# Mutating a minibinder against the phosphodiesterase RpfG

The target is the cyclic di-GMP phosphodiesterase response regulator RpfG from Flavobacterium, possibly just one domain of it.

Target sequence: MPLKEILLIDDDQDDLDNFIDAIGSLNKNVSCHTLRSPLKALEELADSKKMPDLILLDYNMPYLNGMEFLRRLRAYPGLEGIEVVMFSTPEENVMLPWLAKNGISVKYISKPDTFEELKTLFSAML

Starting minibinder, 89 residues: NKKVIDLRKFLKFKDRWVDLRFKNDFVELRTQEGTYRYDGEIENLFEGLRYLVDKFLAANKELSEKEREEIIKVAEEIIEKAKKIVKEQ

The two are predicted to dock like this:
């Protein structure tokens, strides 16, 4: 079926809707699954036989932020190899030092301001 | 030009709802926890909707057999209606 499966974890429904619309506009035979709860995402991944090809992970989420989610993901047997891109509002020059200070190495991309920039970003990424 | 396809069915169970949609350029399964979506050409969307239902059911094993059967039945009904519209073009 789809060539690529993407899991998007972000508590902002408007962001999620914009992201899946942008990805769909590229018509790349991609399947998207969005979840607003990082805890639900961990549960589904732990029970799944098929891993997503990519996780787009927001940082600012209630109850379990993106860094805490990533630590749990990487500590779980069988899930530690899933490609993750942290995709969030703060600028890269602010977030990368913070993540590094906390022992986290992850690809980080700042959320763009416009839908056209979003399409360009996903075209390059996917 | 092809006919507009916009088929939608809302299913409500005890503790959750599922909203299935079939459009000309994508299929979608929405729930209160998240969305499954596949974009593609119309001829791929029939299996696309089945794929999304399979992913949802695998991730939600707490659903009863009756609930699972109803979701599958409704998805197949949507697929059959969509196929009929495509054939009538």
């Amino acid at each position: 079926m789809p060539l690529k499966e993407i899991l998007l974890i972000d508590d902002d429904q408007d962001d999620l809707d914009n992201f899946i619309d942008a990805i769909g506009s590229l018509n790349k035979n991609v399947s998207c699954h969005t979840l607003r709860s990082p805890l639900k995402a961990l549960e589904e991944l732990a029970d799944s036989k098929k891993m997503p090809d990519l996780i787009l992970l927001d940082y600012n989420m209630p109850y379990l932020n993106g860094m805490e989610f990533l630590r749990r993901l990487r500590a779980y047997p069988g899930l530690e190899g899933i490609e993750v891109v942290m995709f969030s509002t703060p600028e890269e020059n602010v977030m990368l030092p913070w993540l590094a200070k906390n022992g986290i190495s992850v690809k980080y991309i700042s959320k763009p301001d416009t839908f056209e920039e979003l399409k360009t970003l996903f075209s390059a990424m996917l | 030009n092809k006919k507009v396809i916009d088929l939608r069915k809302f299913l409500k169970f005890k503790d959750r709802w599922v909203d299935l949609r079939f459009k000309n350029d994508f299929v979608e399964l929405r729930t209160q926890e998240g969305t499954y979506r596949y974009d593609g050409e119309i001829e791929n969307l029939f299996e696309g909707l089945r794929y999304l239902v399979d992913k949802f059911l695998a991730a939600n094993k707490e659903l009863s057999e009756k609930e699972r059967e109803e979701i599958i039945k409704v998805a197949e009904e949507i697929i059959e209606k969509a196929k009929k519209i495509v054939k009538e073009q």

In the starting model, the binder's strand 4 pairs with a target strand through backbone hydrogen bonds to target Cys32 and Thr34. On one side lies a target helix bearing Asp17, Ile20, Asp21 and Gly24. On the other, the binder's helix 1 meets target Glu5 and Glu44. All structures and effects on binding here are a prediction model's presumably reasonable guesses, not measurements.

## Strand 4

The first mutant, Tyr36→Phe, is a poorer predicted binder than the starting design, which remains the working design. Binder Tyr36 rests against target His33 and hydrogen-bonds to it. Phenylalanine lacks the hydroxyl, so that bond may matter, but the mutant cannot be placed reliably enough to check.

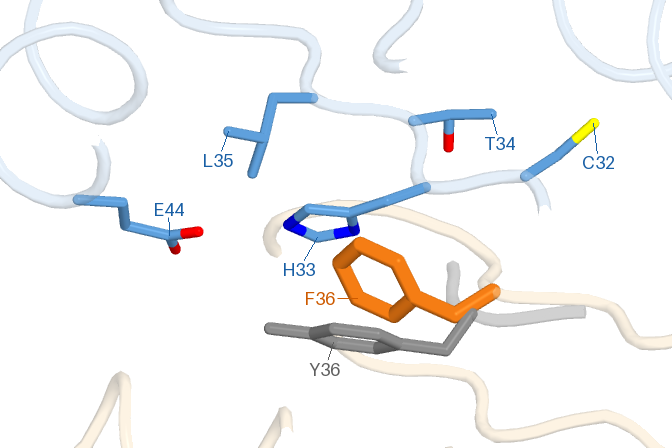
Tyr36→Phe is overlaid on the earlier pose near target His33, with the old side chain gray, the new one orange and target residues blue. Here and below, any dashes link polar atoms that lie close in one sampled model; the text goes by what most predictions agree on, which may be fewer bonds.

Gly34→Ser with Tyr38→Phe is computed to be strongly favorable, and both mutations enter the working design. Binder Gly34 only grazes target Thr34, whereas serine lies against target Leu35. The ring at binder position 38 gives up its hydrogen bond to target Asn29 but stays against target Pro2 and Asn29, exchanging target Val30 for Met1 and Ser31. Binder Thr35 gains packing on target Thr34, while binder Glu33 loses its salt bridge to target Lys40. Better packing may outweigh the polar losses, though neither mutation can be credited alone.

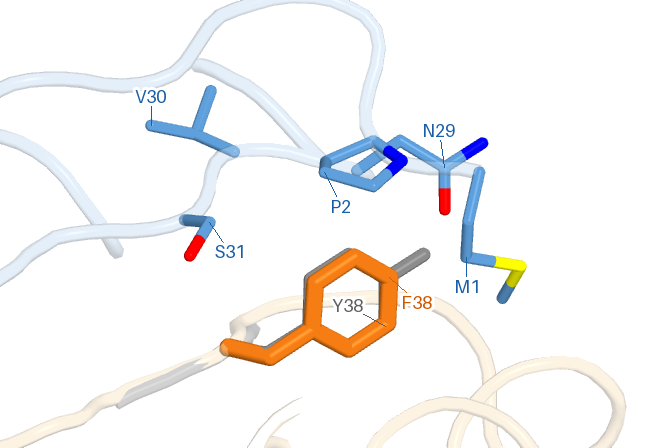
Tyr38→Phe is shown with target Met1, Pro2, Asn29, Val30 and Ser31.

The calculation disfavors Asp39→Leu, so aspartate stays. Binder Asp39 sits against target Gly24 and makes backbone hydrogen bonds with target Asn29 and Val30. Leucine adds packing on target Val30 but loses the Asn29 bond, and binder Phe38 leaves target Ser31. A bulky hydrophobic group may disturb this end of the strand pairing.

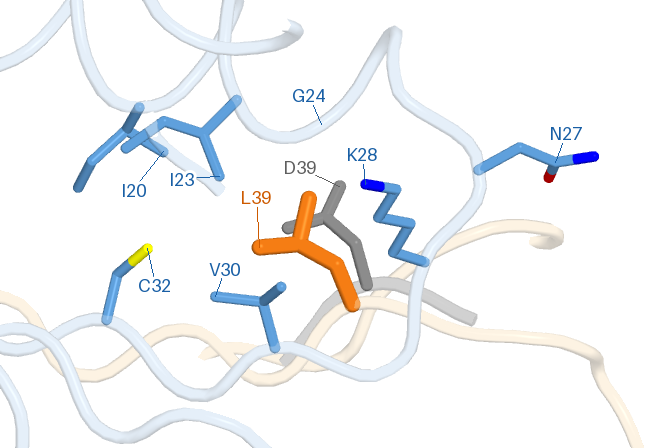
Asp39→Leu is shown near target Gly24 and Val30.

## Strands 3 and 4 beside the acidic target helix

Asp25→Gln in a loop, together with Glu28→Trp on strand 3, is predicted to be very harmful and is dropped. Binder position 25 has no lasting target contact in either form. Binder Glu28 brushes target Ile20, and tryptophan loses even that. These sparse contacts do not explain so large an effect.

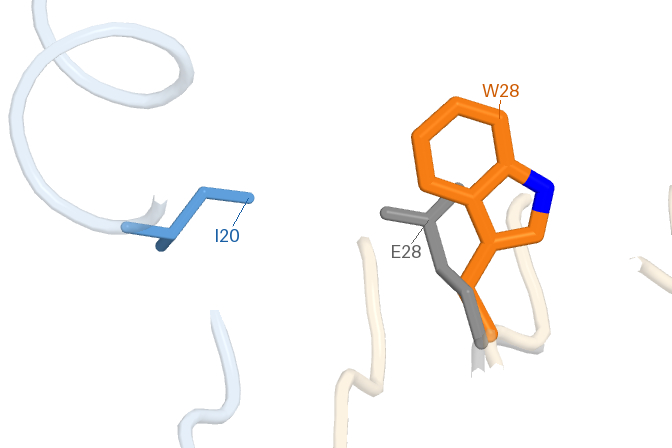
Glu28→Trp is shown with target Ile20.

The triple mutant Glu33→Asn, Arg37→Glu and Asp39→Asn is a much poorer predicted binder and is set aside. Binder Glu37 keeps arginine's packing on target Ile20 and backbone pairing with target Cys32, but the salt bridge to target Asp21 is gone. In the binder's loop, Asn33 loses the backbone bond to target Arg36, while binder Asn39 retains only its pairing with target Val30. Placing a negative charge beside an acidic helix is a plausible cost, although the three effects are not separated.

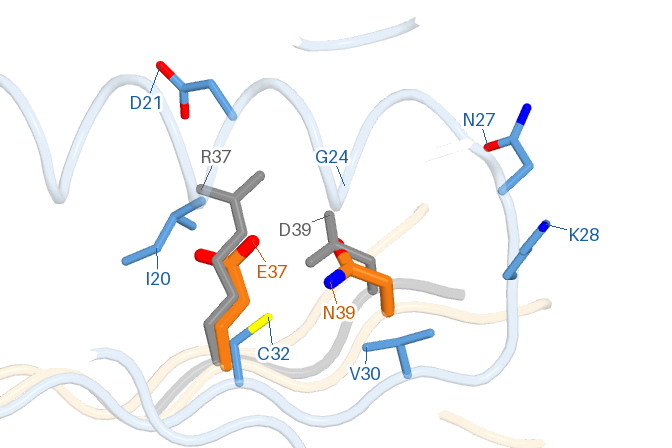
Arg37→Glu and Asp39→Asn appear with target Ile20, Asp21, Gly24, Val30 and Cys32.

On its own, Arg30→Ala is computed to be highly unfavorable, and arginine is retained. Binder Arg30 reaches from strand 3 to form a salt bridge with target Asp17. Alanine makes no stable contact, and the hydrogen bond between binder Gln32 and target Arg36 also disappears. The charge pair probably helps hold the neighboring loop in place.

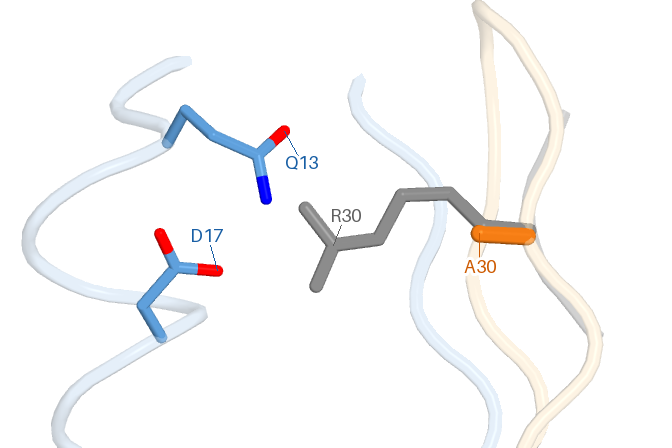
Arg30→Ala is shown with target Gln13 and Asp17.

Asp39→Ser is predicted to be helpful and joins the working design. Serine keeps the backbone pairing with target Val30 but gives up the contacts with target Gly24 and Asn29, and binder Phe38 leaves target Ser31. Leucine also loses the Asn29 and Ser31 contacts, so those losses cannot explain the opposite outcomes. Perhaps a small, neutral, polar side chain fits here better than either a charge or a bulky hydrocarbon.

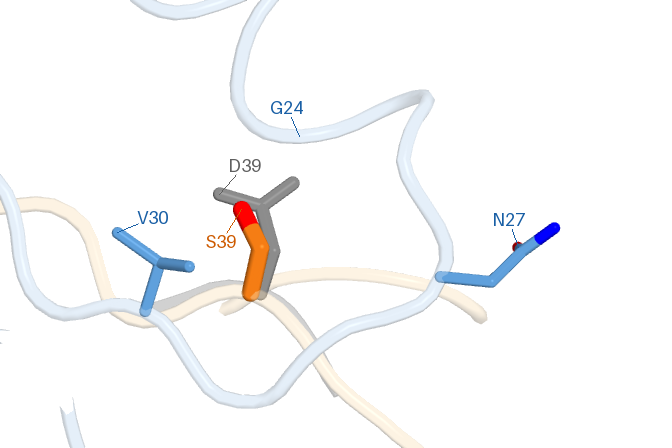
Asp39→Ser is shown with target Gly24, Asn27 and Val30.

Combining Arg30→Met, Glu33→Asp and Tyr36→Gln is strongly disfavored by the calculation, and none is kept. In the working design, these positions supply the salt bridge to target Asp17, a backbone bond to target Arg36 and the contacts with target His33. The mutant has no trustworthy pose. Methionine cannot form a salt bridge, which fits the alanine result, but the other mutations may contribute.

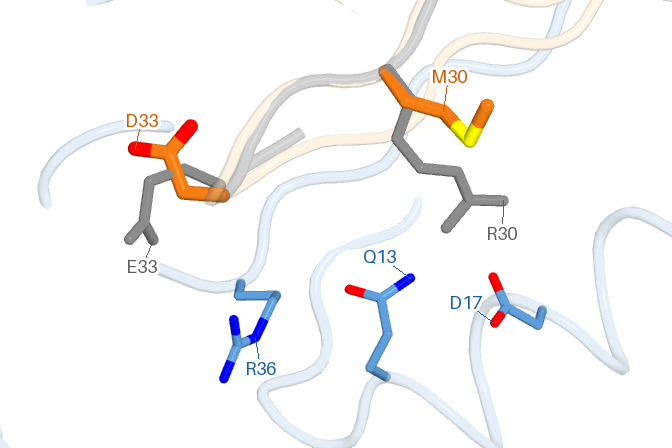
Arg30→Met and Glu33→Asp are overlaid on the earlier pose with target Gln13, Asp17 and Arg36.

## Helix 1 and the paired strands

Ala58→Glu in helix 1 is predicted to be harmless but no help, so alanine stays. Alanine has no persistent target contact, and glutamate only just reaches target Lys49. Elsewhere, binder Ser34 trades hydrogen bonds with target His33 and Thr34 for packing on target Leu35. So glancing an approach between opposite charges probably offers little.

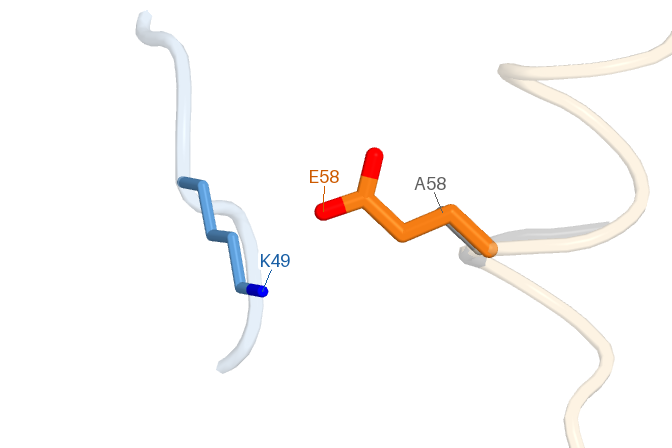
Ala58→Glu is shown with target Lys49.

Tyr36→Gln alone is computed to be unfavorable and is not adopted. Glutamine still lies against target His33 but makes no hydrogen bond to it, and binder Asn44 loses its bond to target Asn29. Taken with the phenylalanine mutant, this suggests that the site suits a ring and a hydroxyl together.

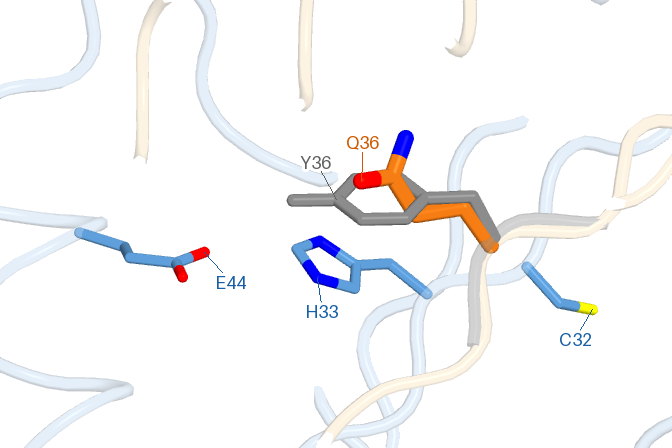
Tyr36→Gln is shown with target Cys32, His33 and Glu44.

Glu33→Met with Arg37→Leu gives a poorer predicted binder, leaving the working design unchanged. Leucine nestles against target Ile20, Gly24 and Cys32, and binder Phe26, Thr35 and Ser39 gain contacts with the target helix. However, the salt bridge to target Asp21 is lost, as are the backbone bond from binder position 33 to target Arg36 and the hydrogen bonds of binder Ser34. Added hydrophobic contact apparently does not repay these losses.

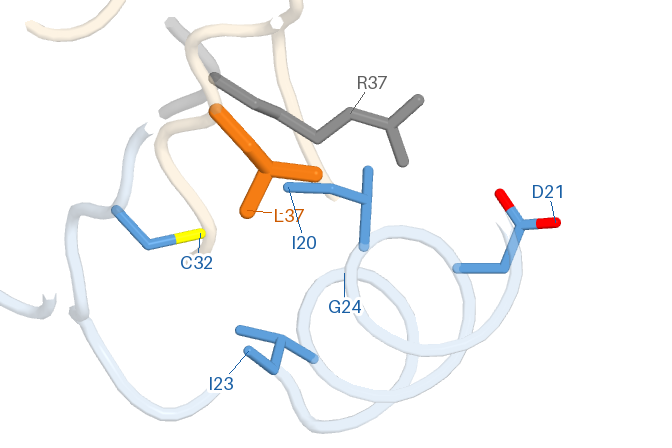
Arg37→Leu is shown with target Ile20, Asp21, Gly24 and Cys32.

The calculation is roughly indifferent to Tyr51→Thr, and tyrosine stays. From helix 1, binder Tyr51 touches target Leu3 and Glu5 and hydrogen-bonds to the latter. The shorter threonine loses these contacts, while binder Phe38 and Lys55 both pick up target Ser31. Either the new contacts compensate or the tyrosine contributes little.

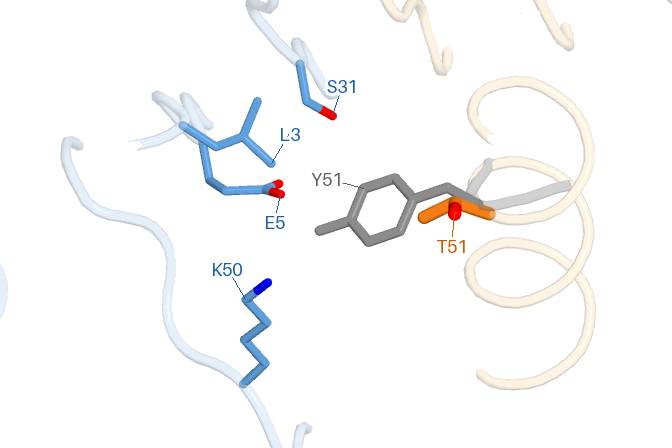
Tyr51→Thr is shown with target Leu3, Glu5, Ser31 and Lys50.

Tyr36→Thr plus Phe38→Gln is predicted to be severely harmful and is discarded. It removes both aromatic rings from strand 4, one lying on target His33 and the other on target Leu3. The model finds no dependable placement for this mutant, so lost ring packing is only a likely explanation.

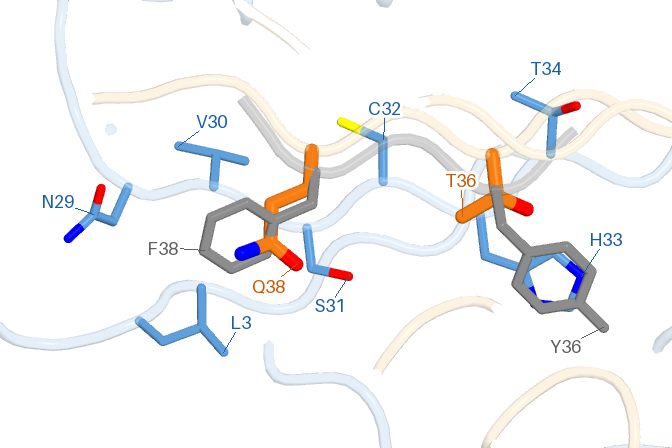
Phe38→Gln and Tyr36→Thr are overlaid on the earlier pose near target Leu3, Asn29 and His33.

Asn60→Ser, in the loop after helix 1, is computed to be about neutral and is not carried forward. Neither side chain holds a target contact. Binder Ser34 again loses its hydrogen bonds to target His33 and Thr34, which suggests that they are dispensable.

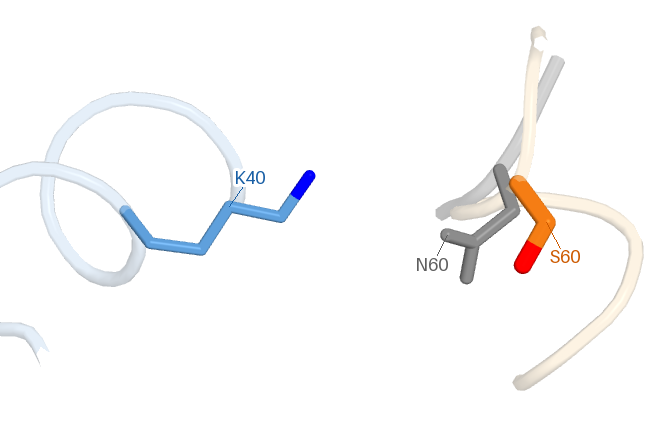
Asn60→Ser is shown with target Lys40.

The helix 1 mutations Leu52→Val, Asp54→Ala and Ala58→Glu are together favored by the calculation, and all enter the working design. Binder position 52 loses a faint contact with target Ser31, position 54 has no steady partner before or after, and binder Glu58 skims target Lys49. The hydrogen bonds of binder Ser34 are lost too. These contacts do not account for the gain. Since Ala58→Glu alone is neutral, the benefit presumably involves one or both of the other mutations.

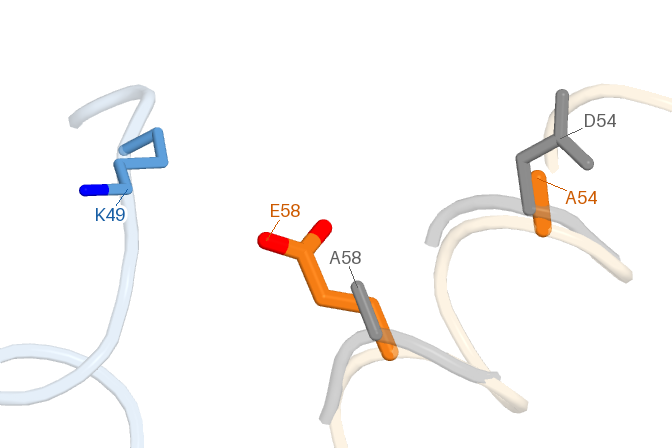
Ala58→Glu and Asp54→Ala are shown with target Lys49.

Ser34→Asn with Arg37→Ile yields a far poorer predicted binder and is dropped. Binder Ser34 now only brushes target His33, Thr34 and Leu35, whereas binder Arg37 engages target Ile20, Asp21 and Cys32. No reliable pose emerges for the mutant. Losing the arginine's charge is a likely cause, though a cost from asparagine cannot be excluded.

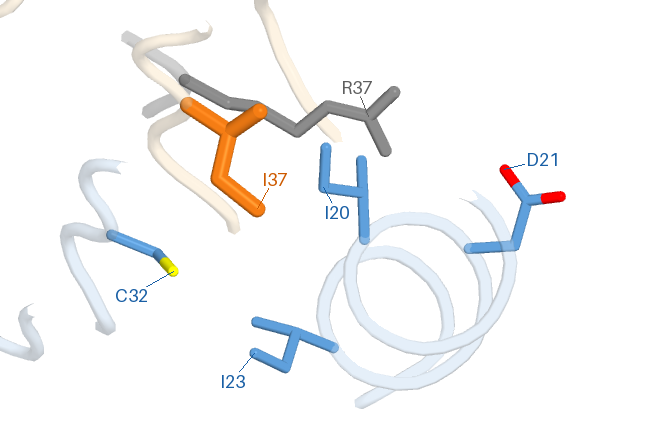
Arg37→Ile is shown with target Ile20, Asp21, Ile23 and Cys32.

By itself, Arg37→Asn is computed to be strongly unfavorable, so arginine remains. Asparagine preserves the packing on target Ile20 and the backbone pairing with target Cys32, and binder Thr35 and Phe38 even gain contacts. The salt bridge to target Asp21 is what goes missing. This points to the positive charge, which every replacement tried at this position lacks.

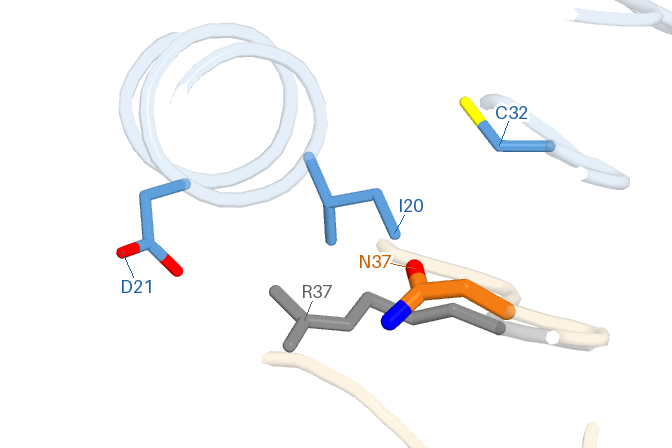
Arg37→Asn is shown with target Ile20, Asp21 and Cys32.

## The whole interface

The best design carries Gly34→Ser, Tyr38→Phe, Asp39→Ser, Leu52→Val, Asp54→Ala and Ala58→Glu. It is a far better predicted binder than the starting design, and its interface is modelled with confidence.

Final sequence: NKKVIDLRKFLKFKDRWVDLRFKNDFVELRTQESTYRFSGEIENLFEGLRYVVAKFLEANKELSEKEREEIIKVAEEIIEKAKKIVKEQ

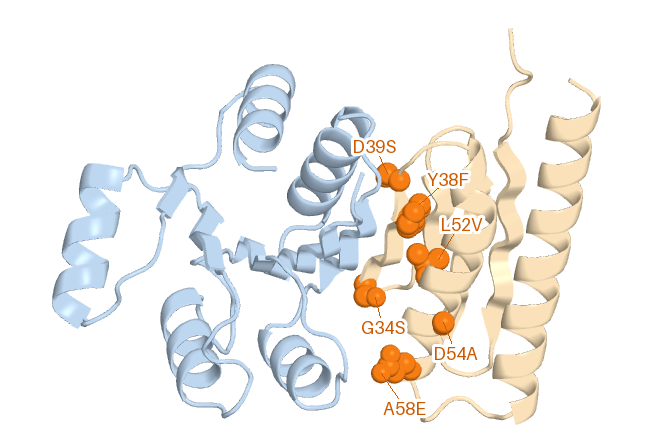
The final complex is shown with the target pale blue, the binder pale orange and the side chains that differ from the start as orange spheres.

Against this target, the predictions favor a binder strand and adjoining loop whose backbone pairs with target Val30, Cys32, Thr34 and Arg36. They also favor long, positive side chains facing the acidic helix: binder Arg30 for target Asp17, and binder Arg37 for target Asp21. Along the binder's strand, they prefer tyrosine at 36 to pack against and hydrogen-bond with target His33, and a small polar serine at 39. Binder Ser34 and Phe38 are favored as a pair, with the ring resting on target Leu3 and Asn29.

Helix 1 and the loop after it appear more tolerant, with binder Val52, Ala54 and Glu58 favored as a set. The predictions argue against removing either arginine's charge, replacing binder Tyr36, putting a bulky hydrophobic residue at binder position 39, or combining Gln25 with Trp28 in the binder.